Mutating a minibinder against a LytTR-type domain

The site on this target, an HTH LytTR-type domain-containing protein from Planococcaceae, is built mostly of β-strands, with aromatic and aliphatic side chains set among charged ones. A binder has to cover the nonpolar surface without leaving buried polar groups unpaired. All structures were computed, and each effect came from comparing predicted interfaces, not from measurement.

Target sequence: MEQLTASRFLTVRQEEDWKPLRLSAITHVESLHKKTWVYADGEAYSVSHPLKDLERRLPEDFVRIHRSFIVNLLAVERITRDLASNLVMVLVDGSELPVGQSYVAEVKRVLGM

Starting binder sequence: SSEEEREIRELVEAMRREGYSEEEVEIVRRTLERVDEGYDRMPLKDWQLVGKAYRRVYGKLDQ

Predicted structure:
Amino acid sequence: MEQLTASRFLTVRQEEDWKPLRLSAITHVESLHKKTWVYADGEAYSVSHPLKDLERRLPEDFVRIHRSFIVNLLAVERITRDLASNLVMVLVDGSELPVGQSYVAEVKRVLGM
Amino acid sequence: SSEEEREIRELVEAMRREGYSEEEVEIVRRTLERVDEGYDRMPLKDWQLVGKAYRRVYGKLDQ
């Protein structure tokens, strides 16, 4: 049994408080509008960490799929294609995230496609 | 800032050209204004709409 560790949480700053977000509640992370956003528990939280930093710190279930997205593979409901035949991750929260062309090979390898 | 306001205006104008409803446009405009004012948490559905709009308008950059 794994001991409870700090790696089970990503703590975000919220106004004057800190909020620990369980990693299992995070569906994805997005770079959008000059900020980094963590999607969890029906909310989007801005954080000070760039995607590159979070990619190194998050556990292996979190995979960079696009210059603007990291996805929690455990939150992926299915993988499909858009009209242009690009891969799209459909998440349990209804999000549909494109896989960037330069990320396709790595994504296919990680997921055994 | 005036650059932030311009970015929102440009996105909103592009959303109208892409056929988004005025309700959707207003949600995106208001939500981005709140982000520029320093709000650090957004309702999922509002922020998802913002993300979809950005991808629809600018998403060709990564193809």
């Amino acid at each position: 049994m794994e001991q409870l560790t700090a790696s089970r949480f990503l703590t975000v700053r919220q106004e004057e408080d800190w909020k620990p977000l369980r990693l299992s509640a995070i569906t994805h992370v997005e770079s959008l509008h000059k900020k980094t956003w963590v999607y969890a528990d029906g909310e989007a939280y801005s954080v000070s960490h760039p995607l590159k930093d979070l990619e190194r710190r998050l556990p292996e279930d979190f995979v960079r799929i696009h210059r603007s997205f990291i996805v929690n593979l455990l939150a992926v409901e299915r993988i499909t294609r858009d009209l242009a035949s690009n891969l799209v991750m459909v998440l349990v929260d209804g999000s549909e995230l494109p896989v960037g062309q330069s990320y396709v090979a790595e994504v296919k390898r990680v997921l055994g496609m | 800032s005036s650059e932030e306001e311009r970015e929102i205006r440009e996105l909103v104008e592009a959303m109208r050209r892409e056929g988004y409803s005025e309700e959707e446009v207003e949600i995106v405009r208001r939500t981005l204004e709140r982000v520029d004012e320093g709000y650090d948490r957004m309702p999922l559905k509002d922020w998802q709409l913002v993300g979809k709009a950005y991808r629809r308008v600018y998403g060709k950059l990564d193809q």

The 63-residue binder had three helices, with a loop and short strand between the second and third. Each variant was made from, and compared with, the working design, the best up to that point. Residues belong to the binder unless assigned to the target.

1. With E7D and R55V, predicted binding fell sharply, and no reliable pose emerged. E7, in helix 1, had hydrogen-bonded to target H33 and paired with target K34. R55, in helix 3, had formed a salt bridge with target E30 and lain against target F69 and P98. Aspartate shortens the reach and valine removes the charge, so either could have been responsible.

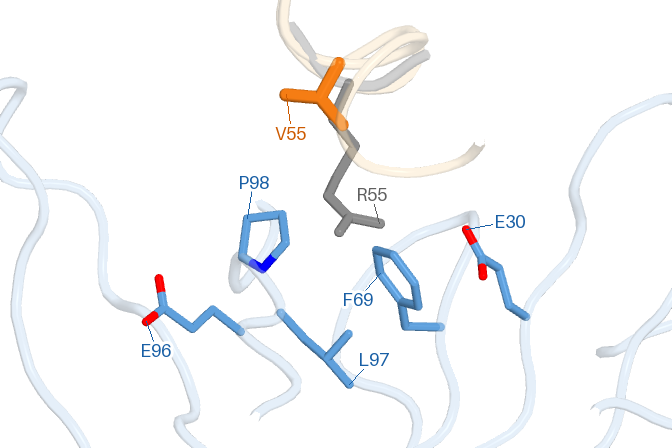
R55V near target E30, F69 and P98, with the old side chain gray, the new one orange and target residues blue. The close-ups each come from a single predicted structure, whose polar contacts are dashed; some don't hold up in repeat predictions, and the text doesn't count them.

2. Q48M and D62N probably impaired binding, leaving the pose uncertain. Both lay in helix 3, where Q48 had hydrogen-bonded to target S95 and the backbone of target D93, and D62 had met target H66 and R67. Methionine cannot replace those bonds, and asparagine lacks the charge that complements arginine.

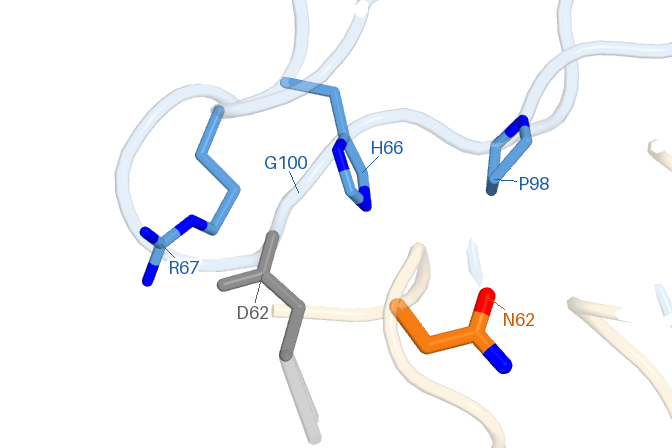
D62N near target H66 and R67.

3. When D36E and Q48E were made, binding was likely much poorer, and the binder could not be placed reliably. D36, in helix 2, had hydrogen-bonded to target H33, a bond that a longer side chain might overshoot. Glutamate at 48 would lack the amide hydrogens of glutamine and bring negative charge near target D93.

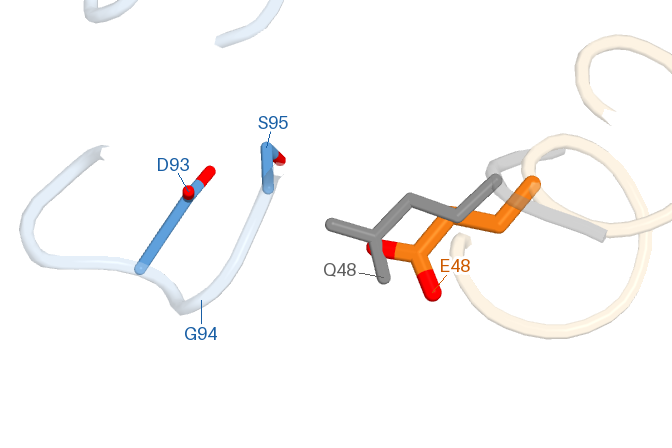
Q48E near target D93 and S95.

4. The complex bearing R41K, Q48M and G51S was likely tighter, and this variant became the working design. K41, in the strand, kept the packing on target E43 and Y45 and added target Q14. M48 gave up its hydrogen bonds and only grazed target Y39 and S95. In helix 3, S51 hydrogen-bonded to target E30, which glycine had scarcely reached. That bond was a plausible source of the gain, though no mutation was isolated.

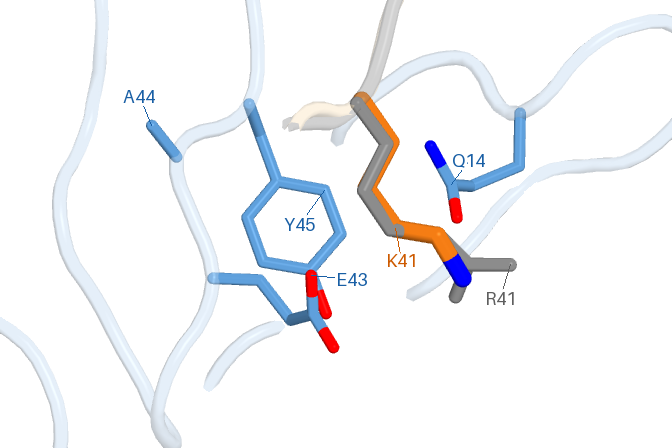
R41K near target Q14, E43 and Y45.

5. Versus the working design, the V35F and L44F variant was probably a far weaker binder, with no dependable pose. V35, in helix 2, had rested on target H33, K35 and W37. L44, early in helix 3, had packed on target Y39 and G42 and made a backbone hydrogen bond to the latter. Aromatic rings may have been too bulky for these close approaches.

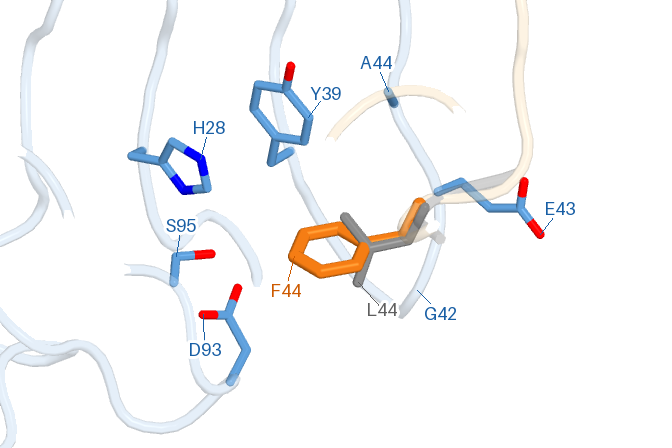
L44F near target Y39, G42 and E43.

6. With D36Q and Y54L, predicted binding dropped steeply and the pose was unresolved. D36 and Y54, from helices 2 and 3, had both hydrogen-bonded to target H33, and Y54 had also covered target L32. Glutamine lengthened one partner of the histidine, while leucine removed the other's hydroxyl and ring.

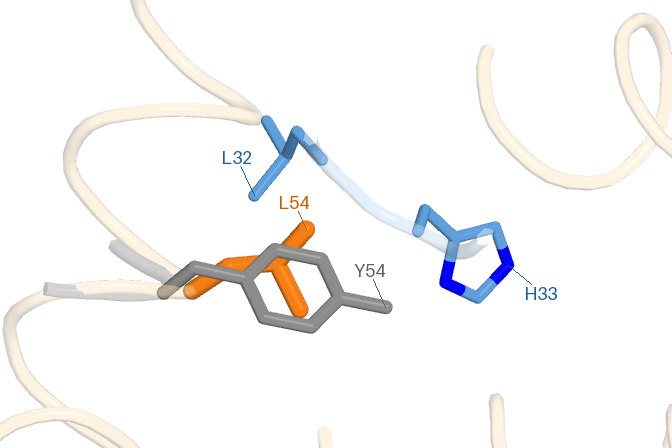
Y54L near target L32 and H33.

7. M42Q, W47Y and Y54F probably impaired binding severely, and no trustworthy complex resulted. M42, in the strand, had packed on target W37. W47, in helix 3, had spanned target L32, W37, Y39 and A44 and hydrogen-bonded to target Y39. A polar amide and a smaller ring would cover this nonpolar patch less well, and F54 could not supply the hydroxyl bond to target H33.

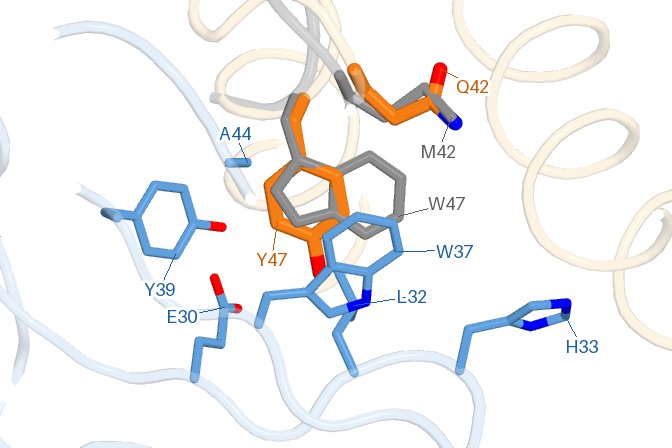
W47Y and M42Q near target L32, W37, Y39 and A44.

8. Once D36E, D40E and S51I were introduced, binding was expected to be much poorer, and the placement was doubtful. D40, in the loop, had hydrogen-bonded to target Q14 and the backbones of target E15 and S46. Lengthening the two aspartates may have misplaced their carboxylates, and isoleucine could not keep the serine's bond to target E30.

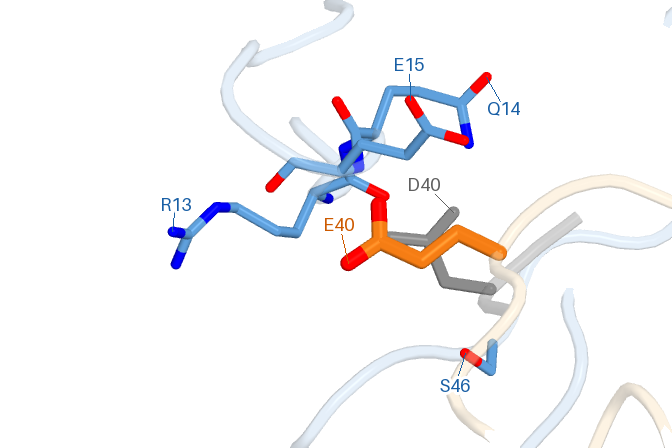
D40E near target Q14, E15 and S46, with the variant laid onto the earlier design's pose.

9. The complex carrying A14G and D36N was likely tighter, and both mutations were kept. Position 14, in helix 1, had no steady target contact before or after. N36 retained the hydrogen bond to target H33, suggesting that aspartate's length mattered more than its charge. W47 gained contact with that histidine, while E7 lost its salt bridge to target K34. These shifts did not clearly explain the gain.

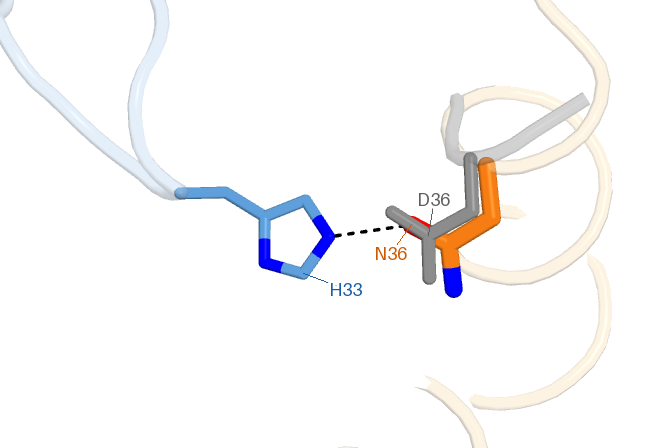
D36N beside target H33.

10. Relative to the working design, the E7G and W47Y variant was probably a much weaker binder. G7 lost the hydrogen bond to target H33. Y47 still touched target L32, Y39 and A44, but lost target H33 and W37 and the bond to target Y39, presumably because one ring covers less than two. The salt bridge from R55 to target E30 also broke, and new packing by V50 and Y54 evidently did not compensate.

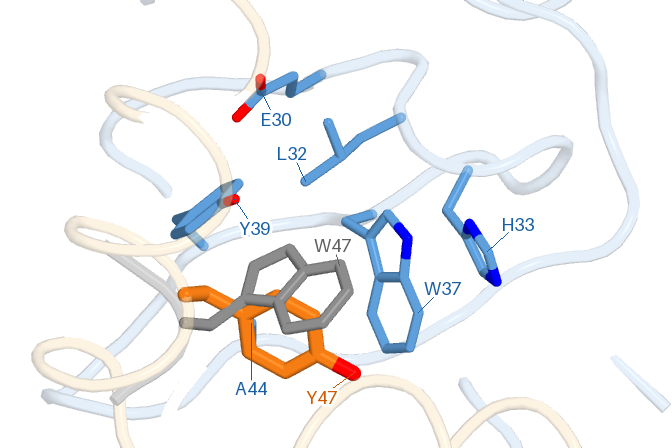
W47Y near target L32, H33, W37 and Y39.

11. With L32A, Y54N and R55A, computed binding declined greatly and no credible pose was found. Binder L32, in helix 2, had leaned on target H33, Y54 had engaged target L32 and H33, and R55 had reached target E30 and F69. All the replacements were smaller, probably stripping away both packing and polar pairing.

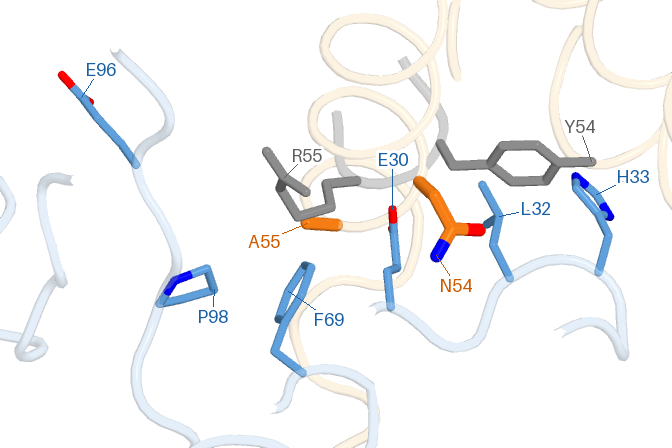
Y54N and R55A near target E30, L32, H33 and F69.

12. K41E and R55F probably weakened binding greatly, leaving the binder without a settled position. K41 had lain against target E43 and Y45, where glutamate would face a like charge. Phenylalanine might still pack on target F69 but could not replace the salt bridge to target E30.

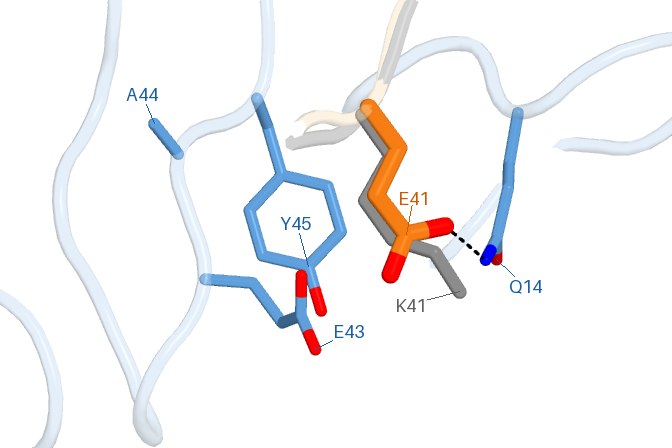
K41E near target E43 and Y45.

13. When D40I and D62I were made, binding was likely poorer. I40 packed on target R13, Q14 and S46 and kept the backbone bond to the serine, but lost the hydrogen bonds to target Q14 and E15. I62 lost the salt bridge to target R67 and made no lasting contact. Nonpolar bulk appeared a poor exchange for these polar interactions.

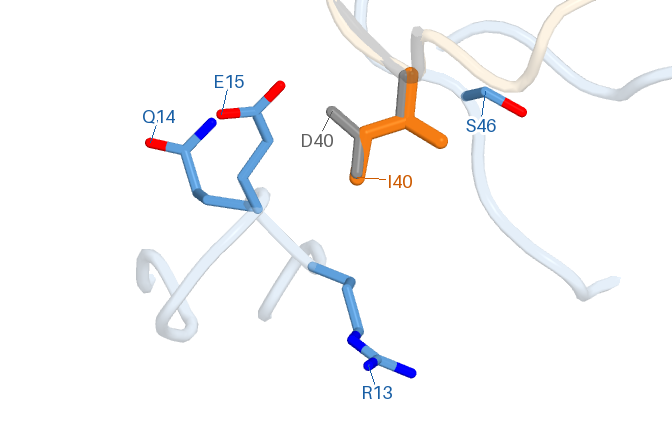
D40I near target R13, Q14, E15 and S46.

14. The complex bearing M42I and L44A was likely much tighter, and this variant became the working design. I42 still packed on target W37, A44 still met target Y39, G42 and E43, and the backbone bonds to target A44 and G42 persisted. D40 gained a backbone bond to target Q14 and M48 settled on target Y39, while E7 and V35 lost contact with target H33. A strand-favoring isoleucine and a smaller alanine may have let the backbones fit better, though their shares were not separated.

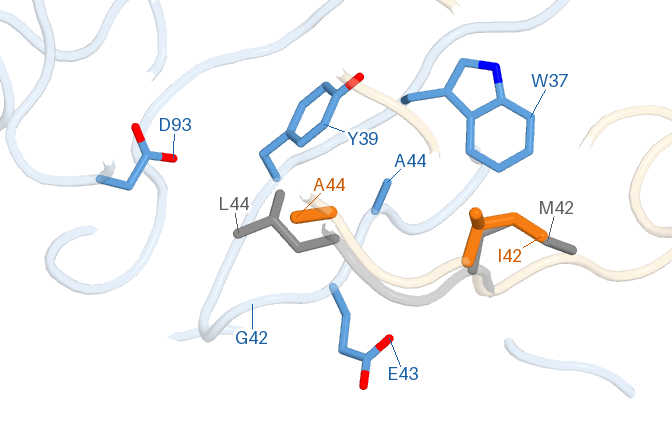
L44A and M42I near target W37, Y39, G42 and E43.

15. Against the working design, the W47Y and S51V variant was probably a far weaker binder, and its pose was unreliable. W47 had covered target L32, H33, W37, Y39 and A44, a broad surface for tyrosine to fill. Valine had no hydroxyl to offer target E30.

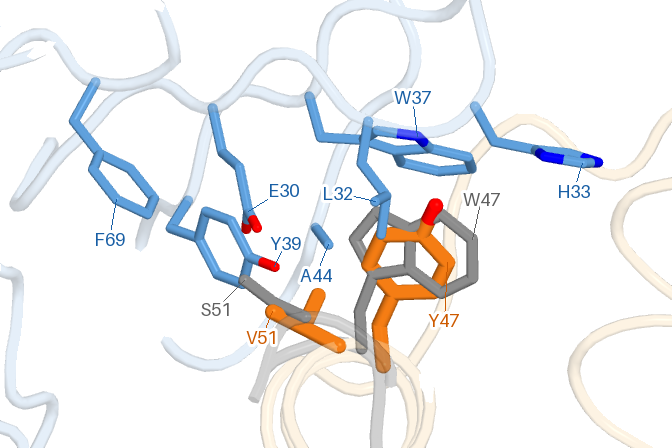
W47Y and S51V near target E30, L32, W37 and Y39.

16. With I42N and A44I, predicted binding fell markedly. Both backbone bonds survived, but polar N42 no longer packed on target W37. I44 touched the same residues as alanine, while K41 lost target E43 and M48 lost target Y39. This fitted a need for nonpolar packing at 42 and little bulk at 44.

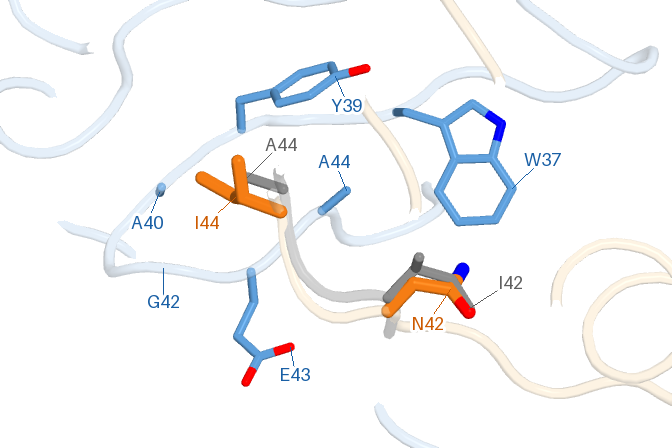
A44I and I42N near target W37, Y39, G42 and E43.

17. V35I, M48P and R55I probably impaired binding substantially. I35 extended its packing from target W37 to target H33 and K35. P48 lost methionine's contacts with target H28 and Y39 and may have distorted helix 3. I55 retained target F69 and P98 but not the salt bridge to target E30. Contacts gained elsewhere, including a salt bridge from E3 to target K34, apparently fell short.

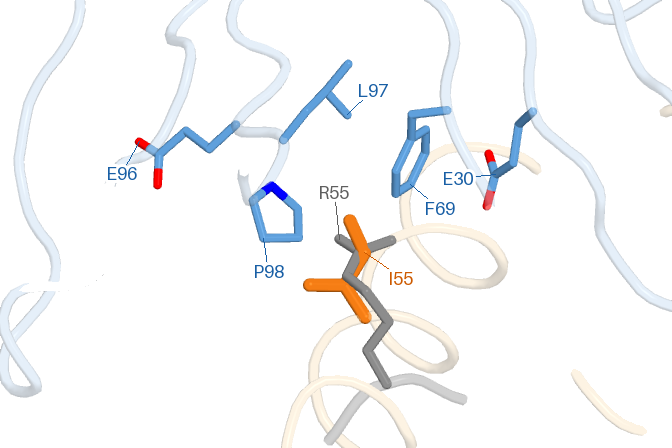
R55I near target E30, F69 and P98.

18. With N36H, W47Y and S51H in place, binding was likely much poorer. H36 lost the bond to target H33. Y47 hydrogen-bonded to target W37, but its packing shrank to that residue and target L32. H51 kept the bond to target E30 and reached target F69, possibly crowding its neighbors, since M48, Y54 and R55 all lost packing.

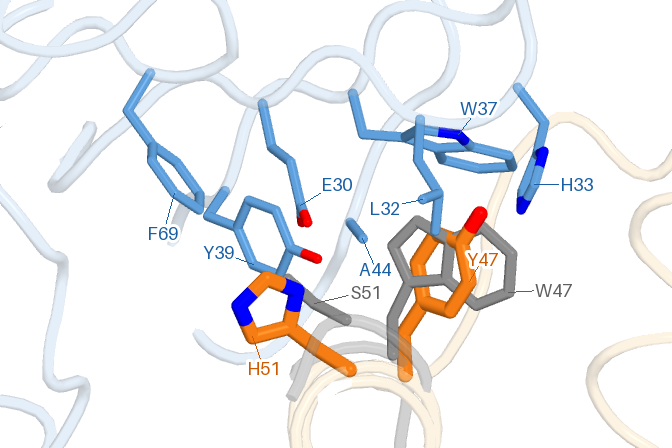
W47Y and S51H near target E30, L32, W37 and F69.

19. The complex carrying T31S and E37A was likely about as tight as before, and the working design was unchanged. Neither helix 2 position touched the target steadily in either form, consistent with the neutral result. Elsewhere, V35 regained target K35 and I42 lost target W37.

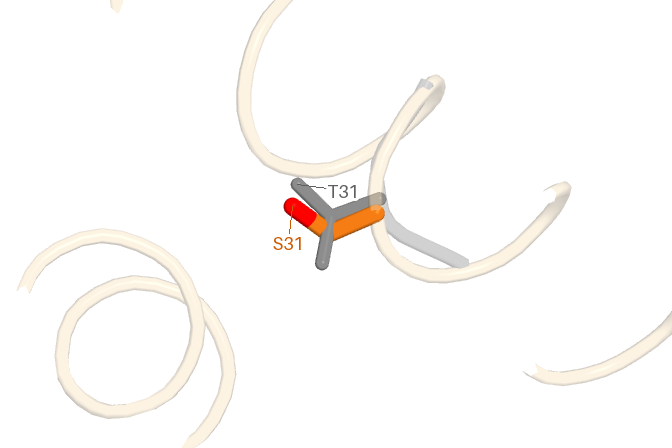
T31S, with no target residue close enough to be drawn.

The best design overall was variant 14, which carried A14G, D36N, R41K, M42I, L44A, Q48M and G51S. Its modelled interface was confident, and it was predicted to bind far better than the starting design.

Final binder sequence: SSEEEREIRELVEGMRREGYSEEEVEIVRRTLERVNEGYDKIPAKDWMLVSKAYRRVYGKLDQ

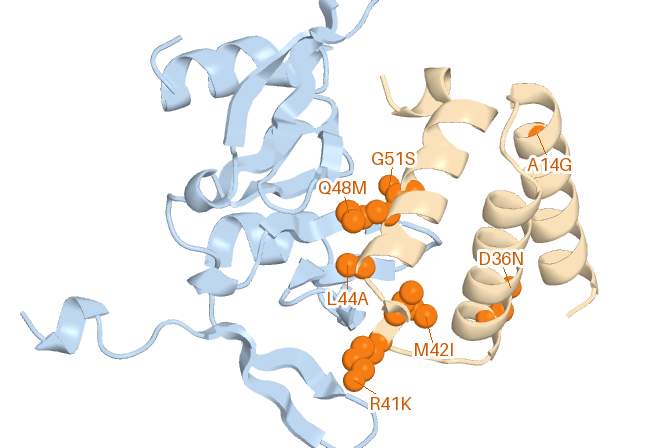
The final complex, with the target pale blue, the binder pale orange and side chains that differ from the start as orange spheres.

Because mutations came in groups, preferences at single positions remain inferences. The predictions favored backbone hydrogen bonds from binder positions 40, 42 and 44 to target S46, A44 and G42, with aspartate at 40, a positive side chain at 41, a nonpolar one at 42 and a small one at 44. They favored tryptophan at 47 across target L32, H33, W37, Y39 and A44, flanked by V35 and M48. Around this core, the preferred polar partners were N36 and Y54 for target H33, S51 and R55 for target E30, and D62 for target R67.

The predictions argued against tyrosine at 47, any loss of arginine at 55, larger side chains at 36, 44 or 51, polar amides at 42, glutamate near the target's acidic residues at 41 or 48, and proline at 48.